Fitting a nanobody to a DUF2199 domain-containing protein

This site on a bacterial DUF2199 domain-containing protein posed a mixed chemical problem: nonpolar side chains to cover, backbone groups needing hydrogen-bond partners, and acidic residues nearby. Nothing was measured here; all structures and effects on binding were computed.

Target sequence: MTKASSQSGFLCATCGKYHDELPMEFGANAPAMLANVPEAERQDRCELTDDLCVIDEEFFFIRGCLELPVVDHDDPFIWGVWASLSKESFMRCHEIWQQAGREAQPPFFGWLSTSLPLYPDTLNLKTQVHTRRVGERPFIELEPTEHPLAIEQRSGITMGRVREIAGALLHL

Starting nanobody: QLQLVESGGGLVQAGGSLRLSCTASGSAEVMGWFRQGPGKEREFVAVIILEGGLIYYVDSVKGRFTISRDNAKNTLYLQMNSLKSEDTAVYYCAAKDTLEQEDYYWGKGTRVTVSS

Predicted structure:
Amino acid sequence: MTKASSQSGFLCATCGKYHDELPMEFGANAPAMLANVPEAERQDRCELTDDLCVIDEEFFFIRGCLELPVVDHDDPFIWGVWASLSKESFMRCHEIWQQAGREAQPPFFGWLSTSLPLYPDTLNLKTQVHTRRVGERPFIELEPTEHPLAIEQRSGITMGRVREIAGALLHL
Amino acid sequence: QLQLVESGGGLVQAGGSLRLSCTASGSAEVMGWFRQGPGKEREFVAVIILEGGLIYYVDSVKGRFTISRDNAKNTLYLQMNSLKSEDTAVYYCAAKDTLEQEDYYWGKGTRVTVSS
Repeated sequence: MTKASSQSGFLCATCGKYHDELPMEFGANAPAMLANVPEAERQDRCELTDDLCVIDEEFFFIRGCLELPVVDHDDPFIWGVWASLSKESFMRCHEIWQQAGREAQPPFFGWLSTSLPLYPDTLNLKTQVHTRRVGERPFIELEPTEHPLAIEQRSGITMGRVREIAGALLHL
Repeated sequence: QLQLVESGGGLVQAGGSLRLSCTASGSAEVMGWFRQGPGKEREFVAVIILEGGLIYYVDSVKGRFTISRDNAKNTLYLQMNSLKSEDTAVYYCAAKDTLEQEDYYWGKGTRVTVSS
């Protein structure tokens, strides 16, 4: 029906109305595993910040950006996600949290710990977690498999796909 | 049929805070808040997706409003801080059982009035 354009808004396929805002990011506030911890137990078992999570002193997570290039737009589409890390990698991330130059650190191996709608199961997809400059969240790179999310990350998506995602998530 | 019941609306002075709640009769994949101000069309405010806990806010409320949900209680919240007169509206809870569902369920709405 409608071809992709450089407009700031979009025509929603679900409701048929034009929307002035184009969502370029959806983000999760906690890793998927946190949902398995009863709320009454979370204060004792979990530590959660905007960027880091530890569960049972055994499971370690970092918040990052799984960016999808948008081939017909200047800005990427961003899934704000969580990745689990080994204890060693997590402690290294924490150690260098405020260290200038940390972006030269080789990436950390991790597992995607956010379940994303609109894709086949995304949990435990293998990742490389790339530290960026102090104040910036890590870039999450998926292992280059045939999983649709991994394909989208390496090949890019269009603004039409962004509008499809927004329509599915925002318009009921 | 999913039933949605909002509460927490009221009269508040500009700069103040208010917390809205919405209790759903069952589980929903998508829950969110919309609002309709005087003489305006209904507009999106915020959404949270059960799968992944993904959240999105309209720009006009970012940093001031916080959406959250208690999955065990099927309850959605909207914490509204630093309220402005422009936030005056009837706030509607909305939900979809699945992402593919074309029609959504709506609550009756709860009125929020922000006085200067």

Residues are numbered sequentially along each chain, without an antibody numbering scheme. Each step made substitutions in the best design so far, and these were carried forward only if predicted binding improved.

In step 1, I49M appeared to lower predicted affinity. Either side chain rested against target L169, but binder L99 lost its contact with that residue. Flexible methionine may have supported the local packing less well than branched isoleucine.

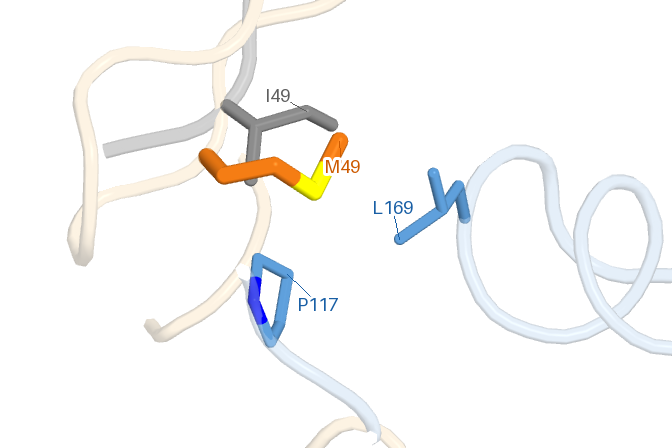
I49M near target P117 and L169, with the old side chain gray, the new one orange and target residues blue. Here and below, any dashes link polar atoms that lie close in one sampled model; a bond that most other predictions lack is treated as absent in the text.

For step 2, E51D, the prediction was much weaker binding. Glutamate had hydrogen-bonded to target S115 and lain along S115, L116 and P117; aspartate only grazed target A32 and A35. Binder G52 also lost its backbone bond to S115. With the charge unchanged, shorter reach was the likely cause.

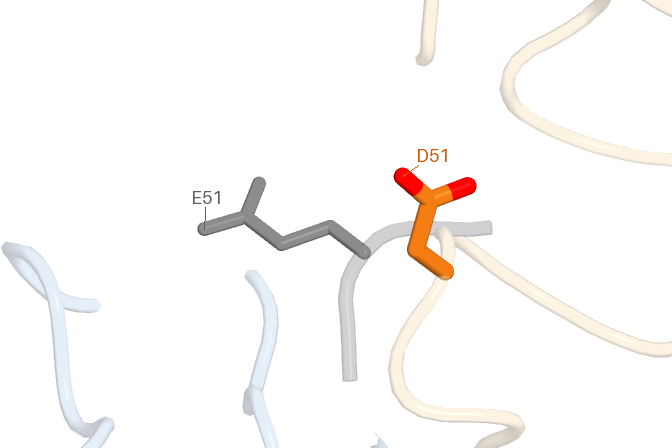
E51D, with the old binder laid onto the new pose and no target residue close enough to draw.

In step 3, the I49L and L54F variant was predicted to bind far less tightly. Binder residue 49 moved from target L169 to P117, while residue 54 exchanged target L116 and P117 for F26 and L169. The nanobody shifted, and its E51 lost the bond to target S115. Both substitutions preserved nonpolar character, suggesting a problem of shape.

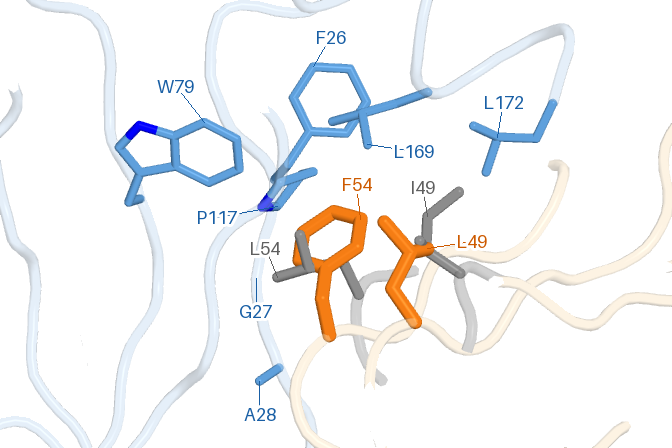
I49L and L54F among target F26, W79, P117 and L169.

Judged against the starting design, G53S with Y56K in step 4 greatly diminished predicted binding. Binder G53 had made little contact, whereas Y56 had covered target P23, F26 and L170. The variant could not be placed reliably. Losing a ring over that nonpolar patch was a plausible cause, though neither substitution was isolated.

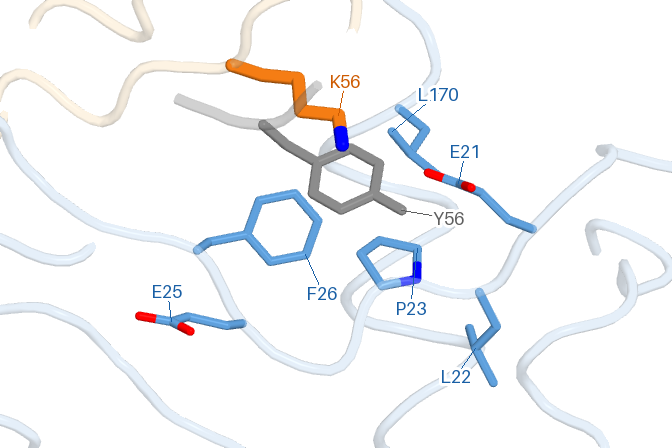
Y56K beside target P23, E25, F26 and L170.

Step 5, V47T with Y104M, was a predicted loss for binding. Binder residue 47 left target L170 for L172, which residue 104 still touched. A salt bridge from binder R19 to target E39 appeared, but perhaps could not offset a polar hydroxyl among leucines or the missing ring.

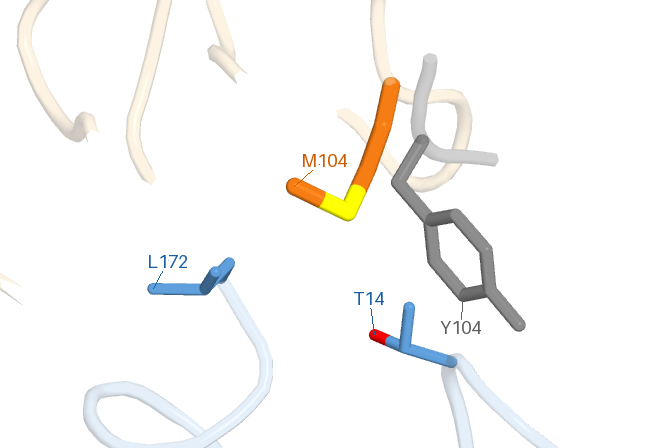
Y104M near target T14 and L172.

In step 6, E51Q appeared to raise predicted affinity, and it was kept. Glutamine preserved the hydrogen bond to target S115 and the packing along S115 to P117, and added a bond to the L116 backbone. Its amide has glutamate's reach but can also donate hydrogen bonds, which probably explained the gain.

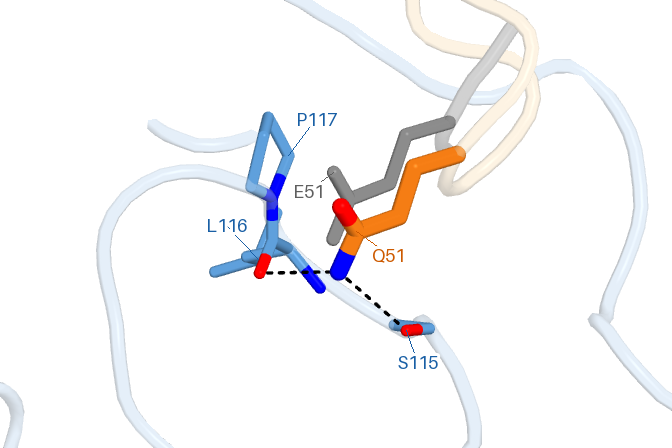
E51Q against target S115, L116 and P117.

For step 7, K96R with Y104W, the prediction was improved binding, and both were carried forward. In the E51Q design, lysine had only brushed target A168 and H171; arginine leaned on H171 and bonded to the target's L169 backbone. Tryptophan made only faint contacts in this model, losing tyrosine's bond to the target's L170 backbone. The contacts pointed toward arginine, but the credit belonged to the pair.

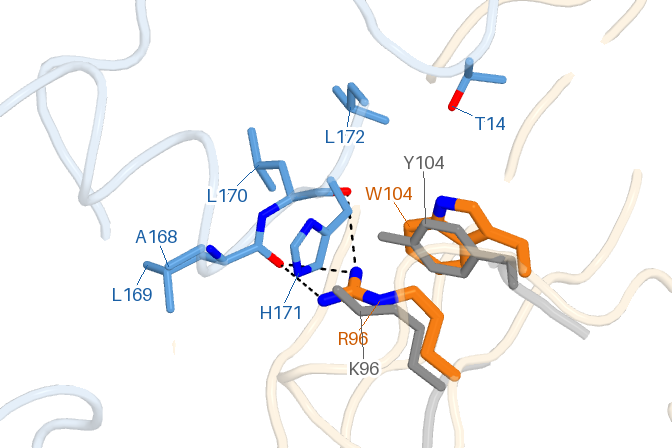
K96R and Y104W beside target A168 through L172.

In step 8, the Y56R and E100T variant was predicted to bind far less tightly than the best design so far. Binder T100 gained a backbone bond to target H171, but residue 56 lost target P23. The nanobody shifted, and its R96 released the target's L169 backbone. That wider disruption may have outweighed the new bond.

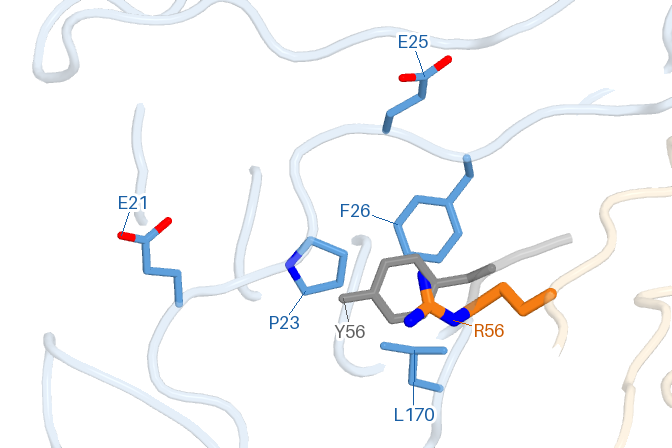
Y56R near target P23, E25, F26 and L170.

Compared with the best design so far, Y56H with D97T in step 9 improved predicted binding, and both were kept. Histidine gave up target L170, stayed against P23 and F26, and bonded to the E25 backbone. A compact polar ring seemed to suit this spot. Binder residue 97 had no consistent target contact before or after, although an indirect contribution remained possible.

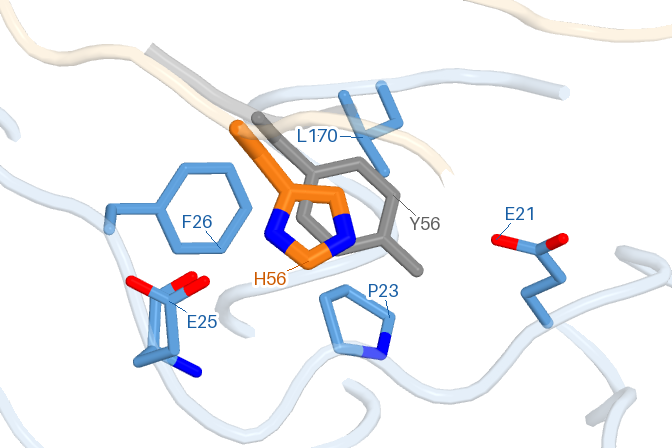
Y56H near target P23, E25, F26 and L170.

Step 10, G53A with I55V, was a loss for predicted binding. Binder residue 53 still made little contact, and residue 55 retained its backbone bond to target G27 and its packing against N29. A bond to the target's L170 backbone, by now made by binder W104, passed to R96. These contacts did not explain the decline.

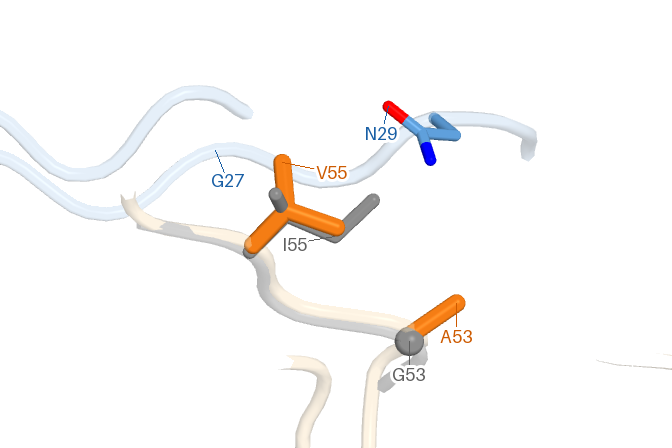
G53A and I55V beside target G27 and N29.

In step 11, L54K with W104Y left predicted affinity far lower. Binder L54 had nestled among target F26, G27, A28, W79, L116 and P117, while binder W104 held target L170. No dependable binding arrangement emerged for the variant. Burying lysine's charge in a nonpolar pocket was the likelier difficulty.

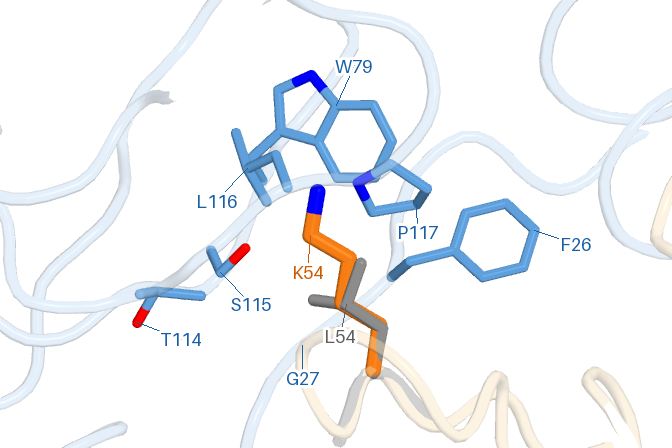
L54K, with the variant laid onto the earlier design's pose, among target F26, W79, L116 and P117.

For step 12, E102V, predicted binding was essentially unchanged, and the substitution was not kept. Both side chains merely skimmed target H171, suggesting a peripheral position. Binder F44 lost contact with target L170 without evident cost.

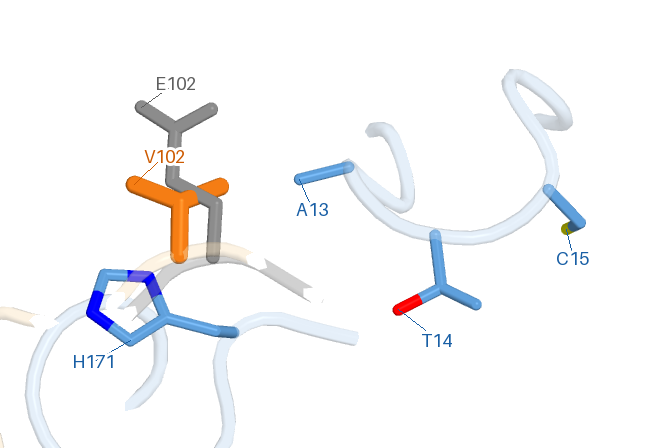
E102V near target T14 and H171.

In step 13, the L54Q and H56M variant was expected to bind far less tightly. Leucine had filled the pocket at target W79, and histidine had bonded to the target's E25 backbone. The variant's placement was too uncertain to assign contacts. A polar amide in the pocket, loss of the ring, or both could have been responsible.

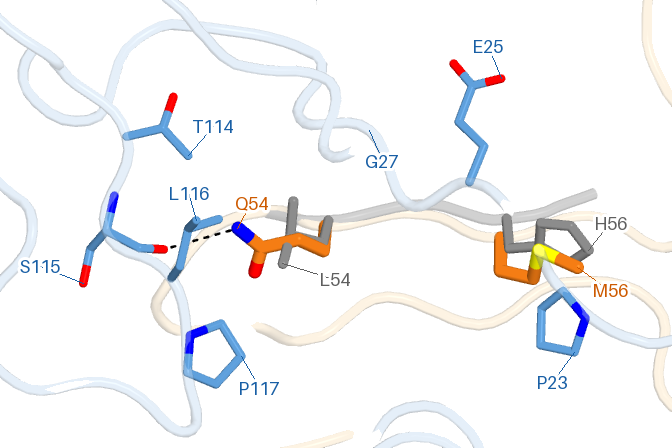
L54Q and H56M near target P23, E25, L116 and P117.

Set against the best design so far, G52M with W104Y in step 14 diminished predicted binding. Tyrosine preserved tryptophan's contacts with target L170. Methionine touched target S115 and P117, but the hydrogen bonds to S115 from binder residues 52 and 51 disappeared. Despite new bonds elsewhere, a side chain in place of glycine may have crowded this loop.

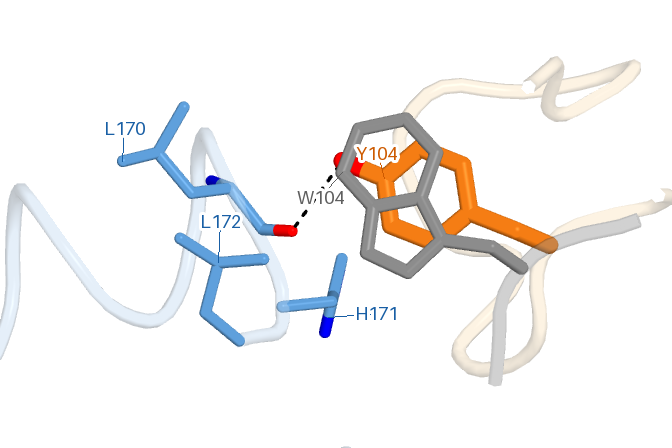
W104Y beside target L170, H171 and L172.

Step 15, G53E with L54F, was a large predicted loss. Binder residue 53 still scarcely met the target, while phenylalanine kept leucine's partners and added target T114. Binder F44 lost target L170. The contacts offered no clear explanation, although an oversized ring or strain from replacing glycine was possible.

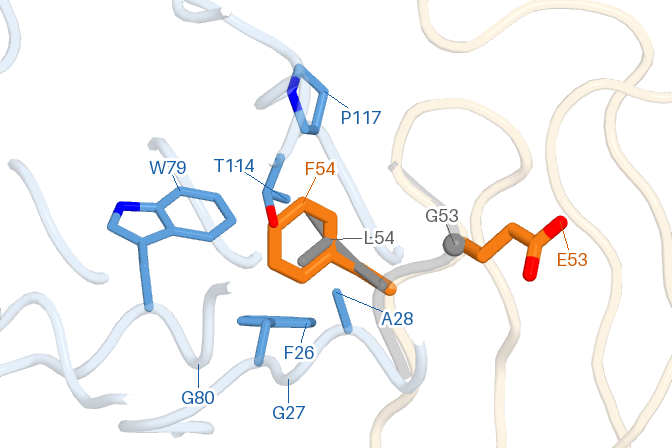
G53E and L54F among target F26, W79, T114 and P117.

In step 16, I55L with R96D appeared to leave predicted affinity much lower. Leucine retained isoleucine's contacts with target G27 and N29. Aspartate bonded to target H171 but lacked arginine's bonds to the A168 and L169 backbone, and binder F34 and F44 lost target L172. Carbonyls at a helix end favor donors and positive charge, so aspartate was probably a poor match.

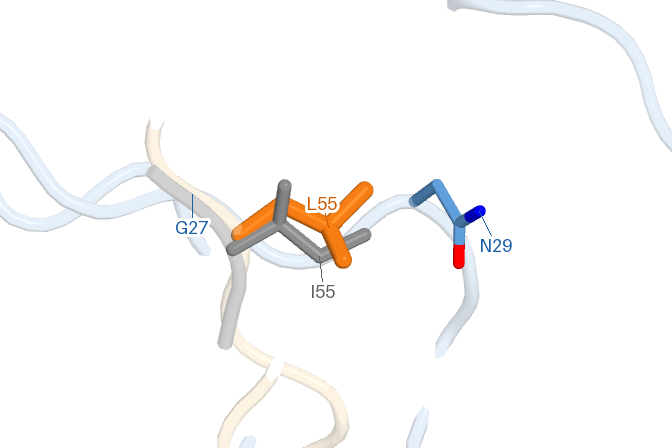
I55L beside target G27 and N29.

The best design overall came from step 9 and carried E51Q, Y56H, K96R, D97T and Y104W. It was predicted to bind far better than the start, with a confidently modelled interface.

Final nanobody: QLQLVESGGGLVQAGGSLRLSCTASGSAEVMGWFRQGPGKEREFVAVIILQGGLIHYVDSVKGRFTISRDNAKNTLYLQMNSLKSEDTAVYYCAARTTLEQEDWYWGKGTRVTVSS

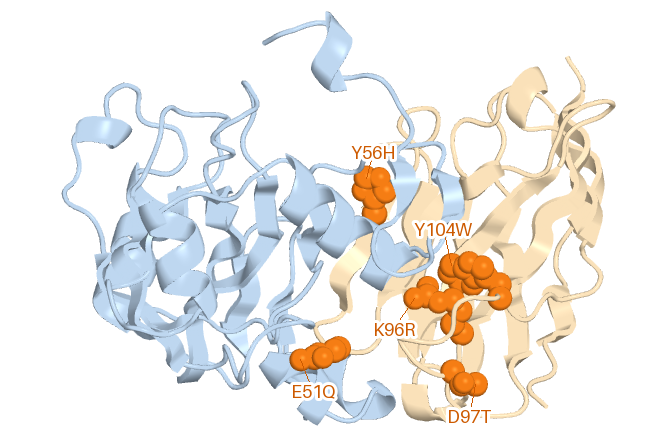
The final complex, with the target pale blue, the binder pale orange and side chains that differ from the start as orange spheres.

For this target, the predictions favored a nonpolar core bordered by hydrogen-bond donors. Binder L54 filled the pocket around target F26, W79 and P117, while binder F34, F44, V47, I49 and L99 covered target L169, L170 and L172. Backbone bonds joined binder G52 to target S115 and binder I55 to target G27. The favored donors all reached target backbone: glutamine at binder position 51 to L116, histidine at 56 to E25, and arginine at 96 to A168 and L169. At 104, either tryptophan or tyrosine could engage target L170. Among the gains, only E51Q was tested alone.

The predictions disfavored aspartate at binder position 51 and methionine at 49. With less certainty, because the substitutions came in pairs, they also argued against charged, polar or aromatic residues at 54, long flexible chains at 56, an acid at 96, and replacing the glycines at 52 and 53.